# A minibinder against a multidrug resistance operon repressor

The target is a multidrug resistance operon repressor from Pandoraea, or possibly one domain of it. The site is a mostly helical surface with short loops, mixing charged, polar and hydrophobic side chains.

Target sequence: MSEPPVSVSPTAPTSQPDAPHGDPPRNAYDIDDSLGYLVARVRQLILAELTKETSQYGLTSTQATMLYKVATGKSKTAADLARDYCIDASAVTRLLDRLEAHGLLERERSKMDRRTVNLSATEAGHAMADRMPDIFVRAADHLLQGFTPEEVGFLKSLLRRVIVNGEAG

Starting binder, 73 residues: MEEEEGGGSREERKRRIKKKIDKILDKLDKRKEALLKAIRKSSGDPEETEKLKKELVKVEQAYEYFAELEASL

The predicted pose of the binder on its target:
Amino acid sequence: MSEPPVSVSPTAPTSQPDAPHGDPPRNAYDIDDSLGYLVARVRQLILAELTKETSQYGLTSTQATMLYKVATGKSKTAADLARDYCIDASAVTRLLDRLEAHGLLERERSKMDRRTVNLSATEAGHAMADRMPDIFVRAADHLLQGFTPEEVGFLKSLLRRVIVNGEAG
Amino acid sequence: MEEEEGGGSREERKRRIKKKIDKILDKLDKRKEALLKAIRKSSGDPEETEKLKKELVKVEQAYEYFAELEASL
């Protein structure tokens, strides 16, 4: 109940049907070995590692990551954030309200297009964002123990290829 | 929004589901902030802090799930 699935169609892990022929070990489809399940589990673990670190600074992982993207110029508007996190305007507004309440971020409606909400980090927001690379590295290091740099690079490159294929439609 | 046809019951159902998800997200967001405050107050009790951090992770994971579900509608 407290652990929702992430963008996959999960099935019960303890009594999965195997291949169409019913032979479990050989060439059998295993939902727990599927790309979708593996990616969902990795995402959950990354989020957990990040939030354990960022909560020490009074932020969730999403709040901290979003602040970092604004502070480094990777996301300039509320629409950029909505697109980056695949969430609607009300969810973005909640997050921005929290970051403003923490004194870390400011919003300004564009004079050129009043539908555009420009984002900037405050001085405190930049100071907080400066801590985030170390947090990101520590979280990644924990999950990637025993990987070589070549393995990590290859893993990332394969994931980028999947993303390109999926965004091409 | 999508109520252009005389029988738009699918779009009305989507709208109702999104509204229910928004309520869930609002509750989860408030829970996240309460847990962050509680973690700050628990700084002298490592066992309580760890328990609260585990709960925060669960709440944040639930939030991610519902936010992605809403975006898929």

All structures here are computed, so every effect on binding is a prediction rather than a measurement. Each variant mutates the baseline, the best binder so far, which changes only when a variant improves on it.

## Along the two binder helices

Q: Should E70K be considered a gain-of-binding variant?

A: No, it is predicted to lose binding. Glu70, on the binder's second helix, sits near the like-charged target Asp88, so lysine looks like a natural fit. Yet the variant has no reliable docked structure, and the contacts leave the loss unexplained.

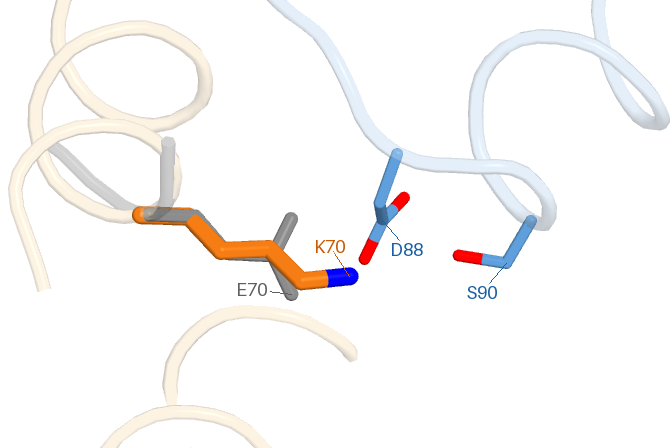
E70K is laid onto the baseline pose near target Asp88 and Ser90, with the old side chain gray, the new one orange and target residues blue. Here and below, any dashes link polar atoms that lie close in one sampled model; some don't hold up in repeat predictions, and the text doesn't count them.

Q: What does A62I do to how well the binder recognises the target?

A: Predicted recognition looks essentially the same. Neither alanine nor isoleucine at this second-helix position keeps a steady hold on the target. Elsewhere, binder Leu25 replaces Asp29 in packing against target Arg94, with no evident benefit.

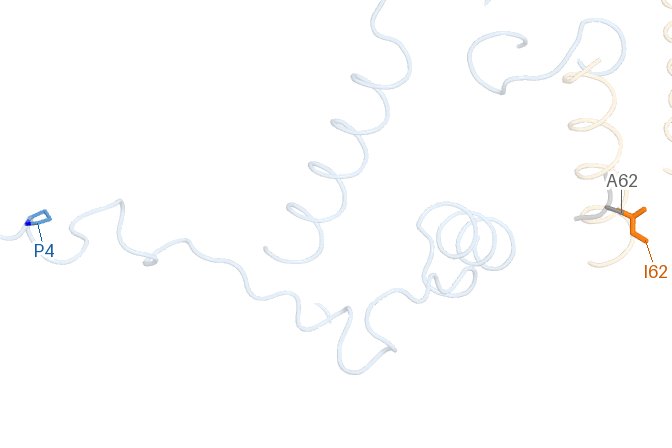
A62I is shown with target Pro4.

Q: Does E33A make the binder bind better?

A: No, it is predicted to bind worse. Glu33, on the first helix, hydrogen-bonds to target Gln63 and both lies against and forms a salt bridge with target Arg98. Alanine has neither the reach nor the charge for this, which may be why no convincing complex emerges.

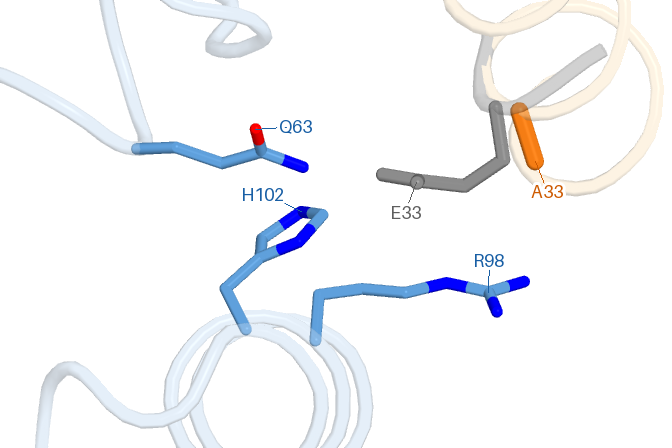
E33A is laid onto the baseline pose near target Gln63, Arg98 and His102.

Q: Do K30R, K32L, L36Q and K58P together leave the target bound more firmly than the baseline does?

A: No, less firmly in the prediction, and the placement is uncertain. In the baseline, binder Lys30 grazes target Arg98, Lys32 rests on target Thr60, and Leu36 covers target Ser55, Gly58 and Leu59. Binder Lys58 has no lasting contact, but proline could disrupt the second helix. Making position 36 polar could also hurt, though no single mutation can be blamed.

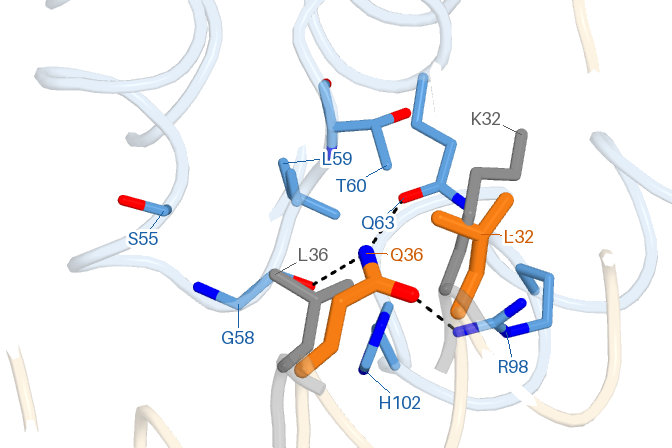
L36Q and K32L are shown with target residues including Ser55, Gly58, Leu59 and Thr60.

Q: Does Y63F gain or lose affinity compared with the baseline?

A: It gains predicted affinity. Tyr63, on the second helix, only brushes target Ala91 and Arg94, whereas phenylalanine nestles against both and against target Leu95. Dropping the hydroxyl probably lets the ring settle into this largely nonpolar patch.

Elsewhere, binder Lys18 pairs with target Asp88, Ala67 meets target Ile87, and Leu25 replaces Asp29 against target Arg94. Y63F joins the baseline.

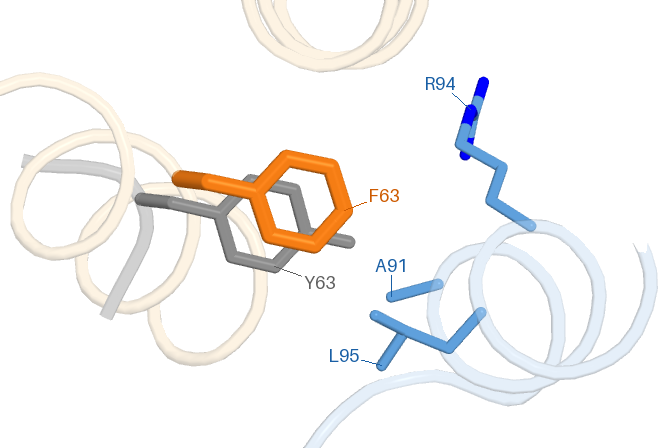
Y63F is shown with target Ala91, Arg94 and Leu95.

Q: Is the combination of L36A and E68Q likely to gain or lose affinity?

A: It is predicted to lose a great deal, with no dependable binding pose. Alanine shortens the side chain covering target Ser55, Gly58 and Leu59, while glutamine removes the charge that binder Glu68 offers target Arg43. Either change, or both, could be responsible.

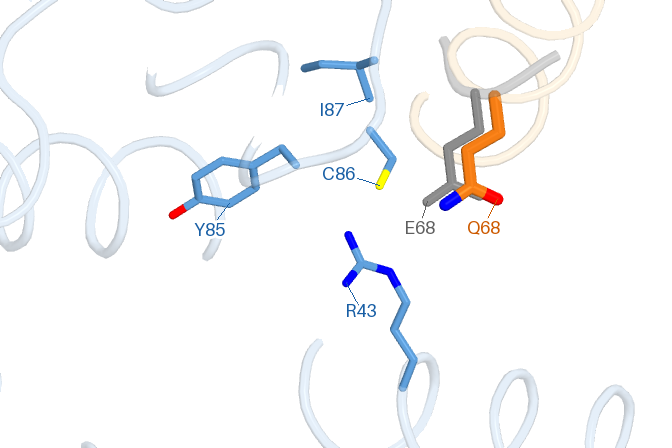
E68Q is laid onto the baseline pose near target Arg43, Tyr85, Cys86 and Ile87.

## The second helix and the connecting loop

Q: Does Q61R count as a gain-of-binding variant?

A: No, the predicted effect is neutral. Binder Gln61 hydrogen-bonds to the backbone of target Gln44 and leans on target Leu47. Arginine instead lies against Gln44, apparently an even trade.

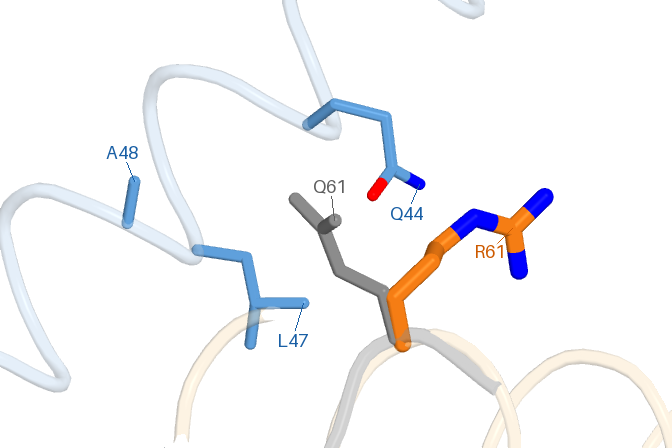
Q61R is shown with target Gln44, Leu47 and Ala48.

Q: How does S43E affect recognition of the target?

A: Modelled recognition is essentially unchanged. Position 43 lies in the binder's loop, where neither serine nor glutamate makes a steady target contact, so the added charge seems to have no partner.

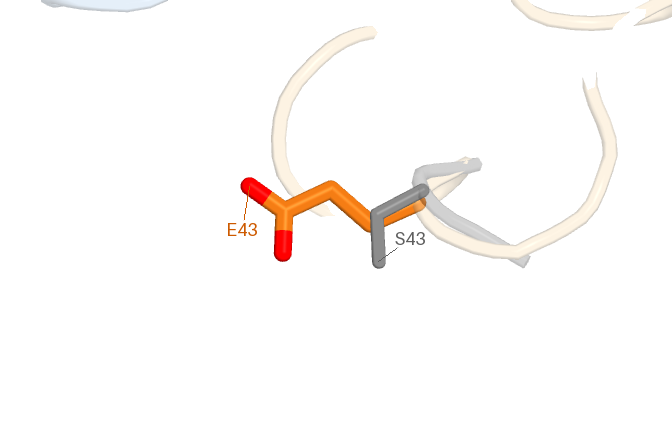
S43E is shown with no target residue close enough to draw.

Q: Does E60H improve binding?

A: No, predicted binding is far worse, and the binder finds no convincing position. Binder Glu60 rests on target Leu47 and Thr60 and hydrogen-bonds to target Thr51, Thr60, Ser61 and Thr62, including the backbone of the last two. A carboxylate is well suited to accepting bonds from such hydroxyls and backbone amides, and a histidine ring probably cannot reproduce the arrangement.

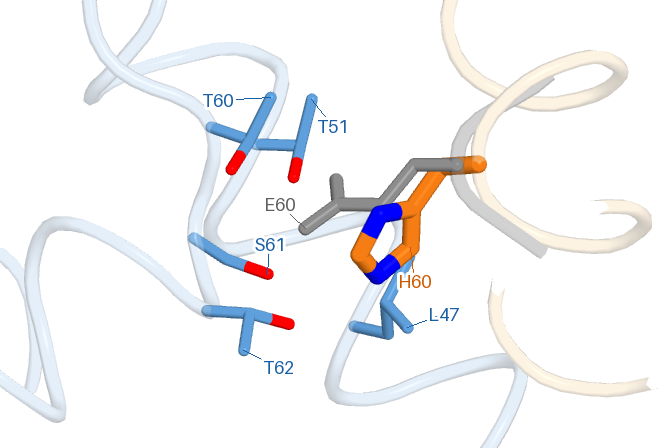
E60H is laid onto the baseline pose near target Leu47, Thr51, Thr60, Ser61 and Thr62.

## Around target Arg94 and Thr60

Q: Is the target held more firmly with D26I?

A: No, much less firmly according to the prediction. Asp26, on the binder's first helix, forms a salt bridge with target Arg94. Isoleucine offers that positive charge no partner, a plausible reason why the variant has no reliable pose.

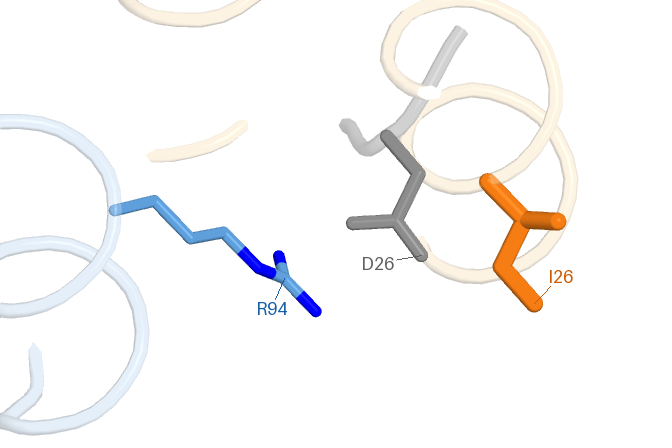
D26I is shown with target Arg94.

Q: Compared with the baseline, does E60M gain or lose affinity?

A: It loses predicted affinity, and the binder docks differently. Methionine lies against target Ser55, Gly58, Leu59 and Thr60, without the hydrogen bonds that glutamate makes around target Ser61 and Thr62. Nonpolar packing seems an inadequate replacement for them.

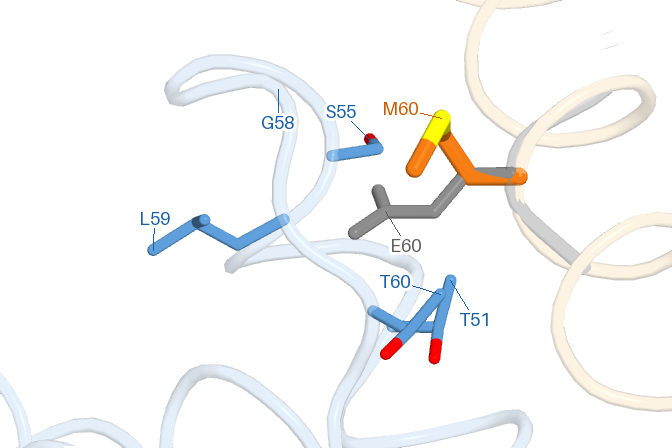
E60M is shown with the old binder laid onto the new pose, near target Thr51, Ser55, Gly58, Leu59 and Thr60.

Q: Which way is D22L likely to move affinity?

A: Sharply down, in the prediction. In the current baseline, binder Asp22 engages target Arg94 through a salt bridge and a backbone hydrogen bond. Leucine is similar in shape but uncharged, and its docking is uncertain. As at binder position 26, the acid appears to matter.

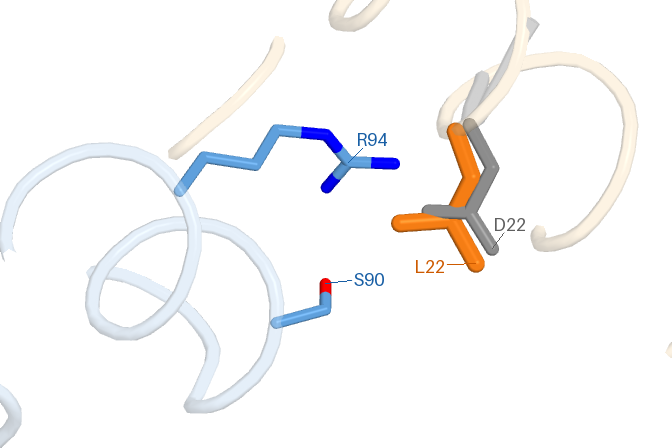
D22L is laid onto the baseline pose near target Ser90 and Arg94.

## The two arginines, target Arg43 and Arg94

Q: Should E64L be called a gain-of-binding variant?

A: Yes, it is predicted to gain binding. Binder Glu64 forms a salt bridge with target Arg43 and touches target Leu47. Leucine gives up the bridge and packs against both residues, while binder Glu60 loses its contact with Leu47.

An arginine has a hydrocarbon stem as well as a charged tip, and that stem together with Leu47 may suit a nonpolar neighbour better. E64L is carried forward.

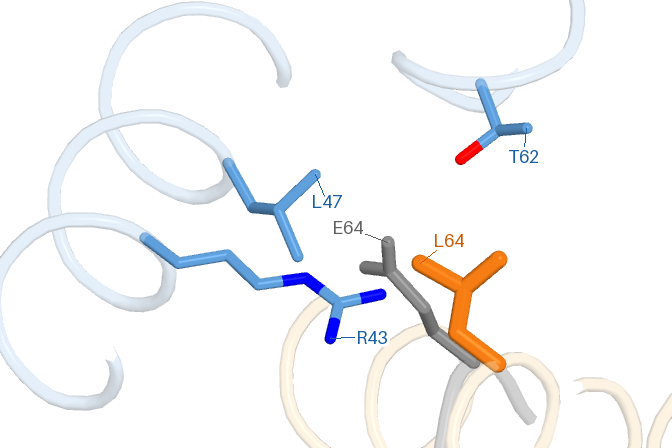
E64L is shown with target Arg43, Leu47 and Thr62.

Q: What happens to recognition with D22Q and F63Y together?

A: Predicted recognition suffers greatly. Binder Gln22 keeps the backbone hydrogen bond to target Arg94 but loses the salt bridge, along with a hydrogen bond to target Ser90. Binder Tyr63 still meets Arg94 but no longer packs against target Ala91 or Leu95.

Binder Glu33 also loses its bridge to target Arg98, and binder Ala67 its backbone bond to target Asp88. Earlier variants make both mutations suspect, but their shares cannot be separated.

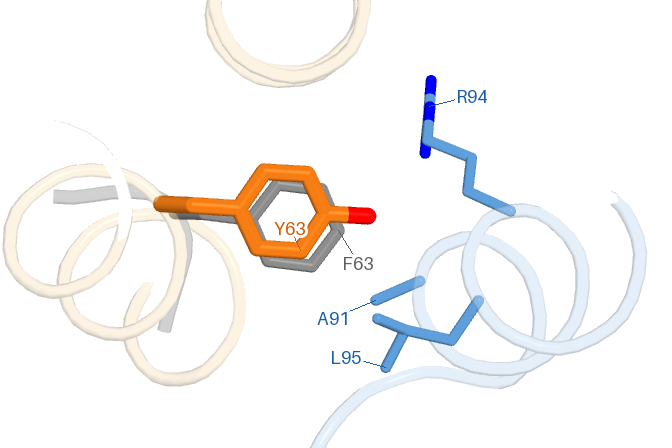
F63Y is shown with target Ala91, Arg94 and Leu95.

Q: Do D22S, D26G, D29N and Y65S make the binder bind better?

A: No, it is predicted to bind far worse. Binder Ser22 still hydrogen-bonds to target Arg94, but Gly26 and Asn29 only skim it. The former aspartates' salt bridges to target Arg94 and Arg98 disappear, as does the backbone bond from binder Ala67 to target Asp88. Binder position 65 has no steady contact either way. Stripping acids from the first helix is the likeliest cause, though glycine may also loosen it.

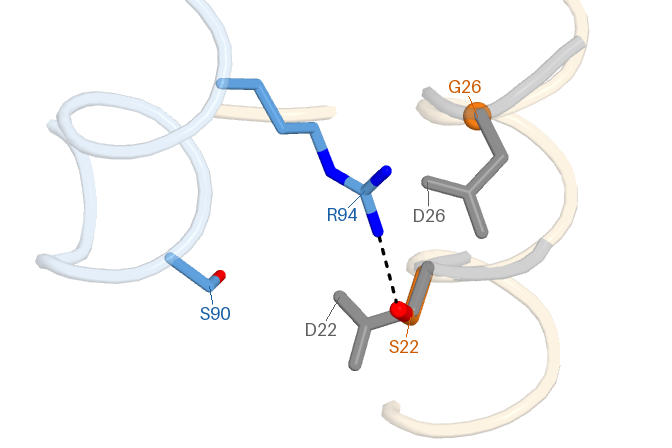
D22S and D26G are shown with target Ser90 and Arg94.

## Around target Thr62, Asp88 and Ala48

Q: Does E60W leave the target more firmly bound?

A: No, the prediction is for far weaker binding, with no trustworthy pose. In this baseline, binder Glu60 rests on target Thr60 and hydrogen-bonds to target Thr62. Tryptophan is bulky and, like histidine and methionine, lacks the carboxylate that this polar spot seems to prefer.

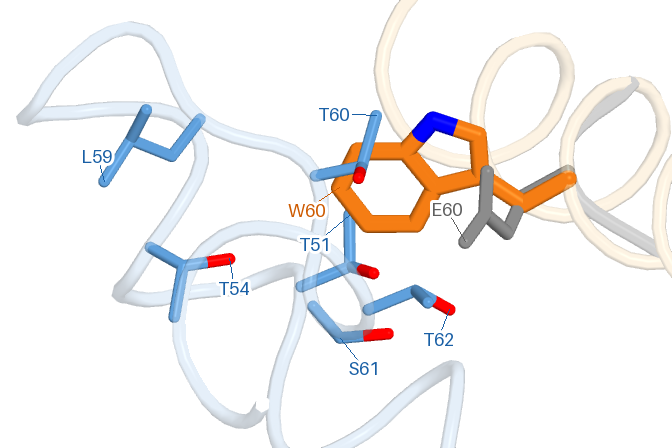
E60W is laid onto the baseline pose near target residues including Thr51, Thr60, Ser61 and Thr62.

Q: Do K30D and E70K together gain or lose affinity against the baseline?

A: They gain predicted affinity. Binder Lys30 only grazes the like-charged target Arg98, whereas Asp30 forms a salt bridge with it. Binder Lys70 turns the repulsion from target Asp88 into a salt bridge, keeping the packing there and a hydrogen bond to target Ser90.

Binder Glu33 trades its bridge to Arg98 for hydrogen bonds to target Gln63 and His102. Binder Lys18 lets go of Asp88, and binder Asp22 of Ser90.

E70K alone fares worse on the starting binder, so either its effect depends on context or K30D supplies the gain. Both mutations enter the baseline.

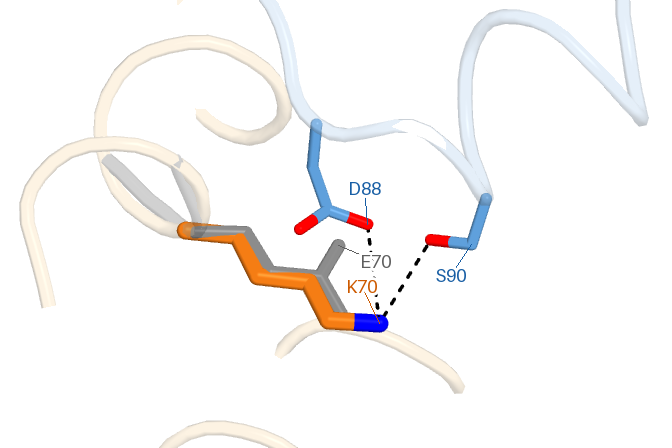
E70K is shown with target Asp88 and Ser90.

Q: Are K32M, R40V, V57I and Q61R together likely to gain or lose affinity?

A: They are predicted to gain it. Binder Ile57 keeps valine's packing against target Ala48 and Thr51 and extends to target Lys52. Binder Val40 lightly touches target Ser55, Gln56 and Gly58, where arginine has no steady contact, while binder Met32 eases off target Thr60. Binder Arg61 preserves glutamine's contacts with target Gln44.

Binder Glu60 regains target Leu47, and binder Glu33 loses target Gln63. Broader nonpolar contact may explain the gain, but no mutation can be credited individually. All four are kept.

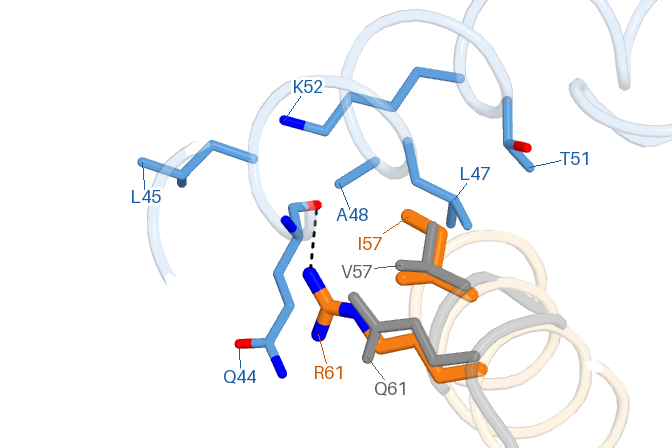
V57I and Q61R are shown with target residues including Gln44, Ala48, Thr51 and Lys52.

## What this target wants

The best design carries K30D, K32M, R40V, V57I, Q61R, Y63F, E64L and E70K. Its modelled interface is confident, and it is predicted to bind far better than the starting binder.

Best design: MEEEEGGGSREERKRRIKKKIDKILDKLDDRMEALLKAIVKSSGDPEETEKLKKELIKVERAFLYFAELKASL

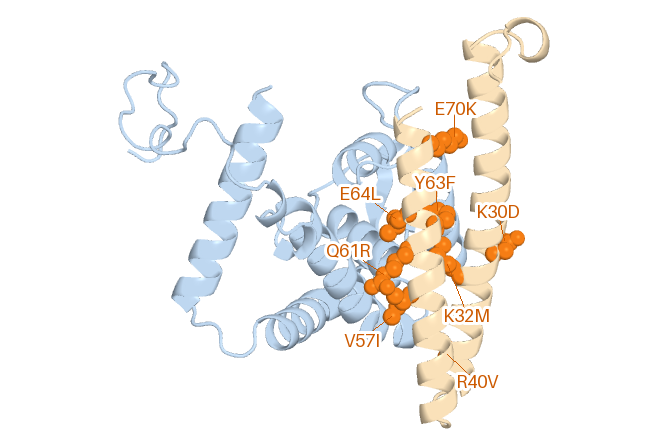
The whole complex is shown with the target pale blue, the binder pale orange and side chains that differ from the start as orange spheres.

On the binder's first helix, the predictions favor an acidic face: Asp22 and Asp26 for target Arg94, with Asp29, Asp30 and Glu33 around target Arg98. On the second, they favor Glu60 for hydrogen bonding to target Thr51, Ser61 and Thr62, and Phe63 for packing against target Ala91, Arg94 and Leu95. They also prefer leucine to glutamate at binder position 64, although its contacts are not steady in the final model.

Support for other binder residues comes only from combined mutations: nonpolar Leu36 near target Gly58, Ile57 near target Ala48, acidic Glu68 opposite target Arg43, and Lys70 opposite target Asp88, which is favorable only alongside Asp30 in a later baseline. Binder positions 43 and 62 tolerate the substitutions tried.

The predictions argue against neutralising the first helix's acids, replacing binder Glu60 with a ring or a nonpolar chain, restoring the hydroxyl at binder position 63, or assuming that an opposite charge will help by itself.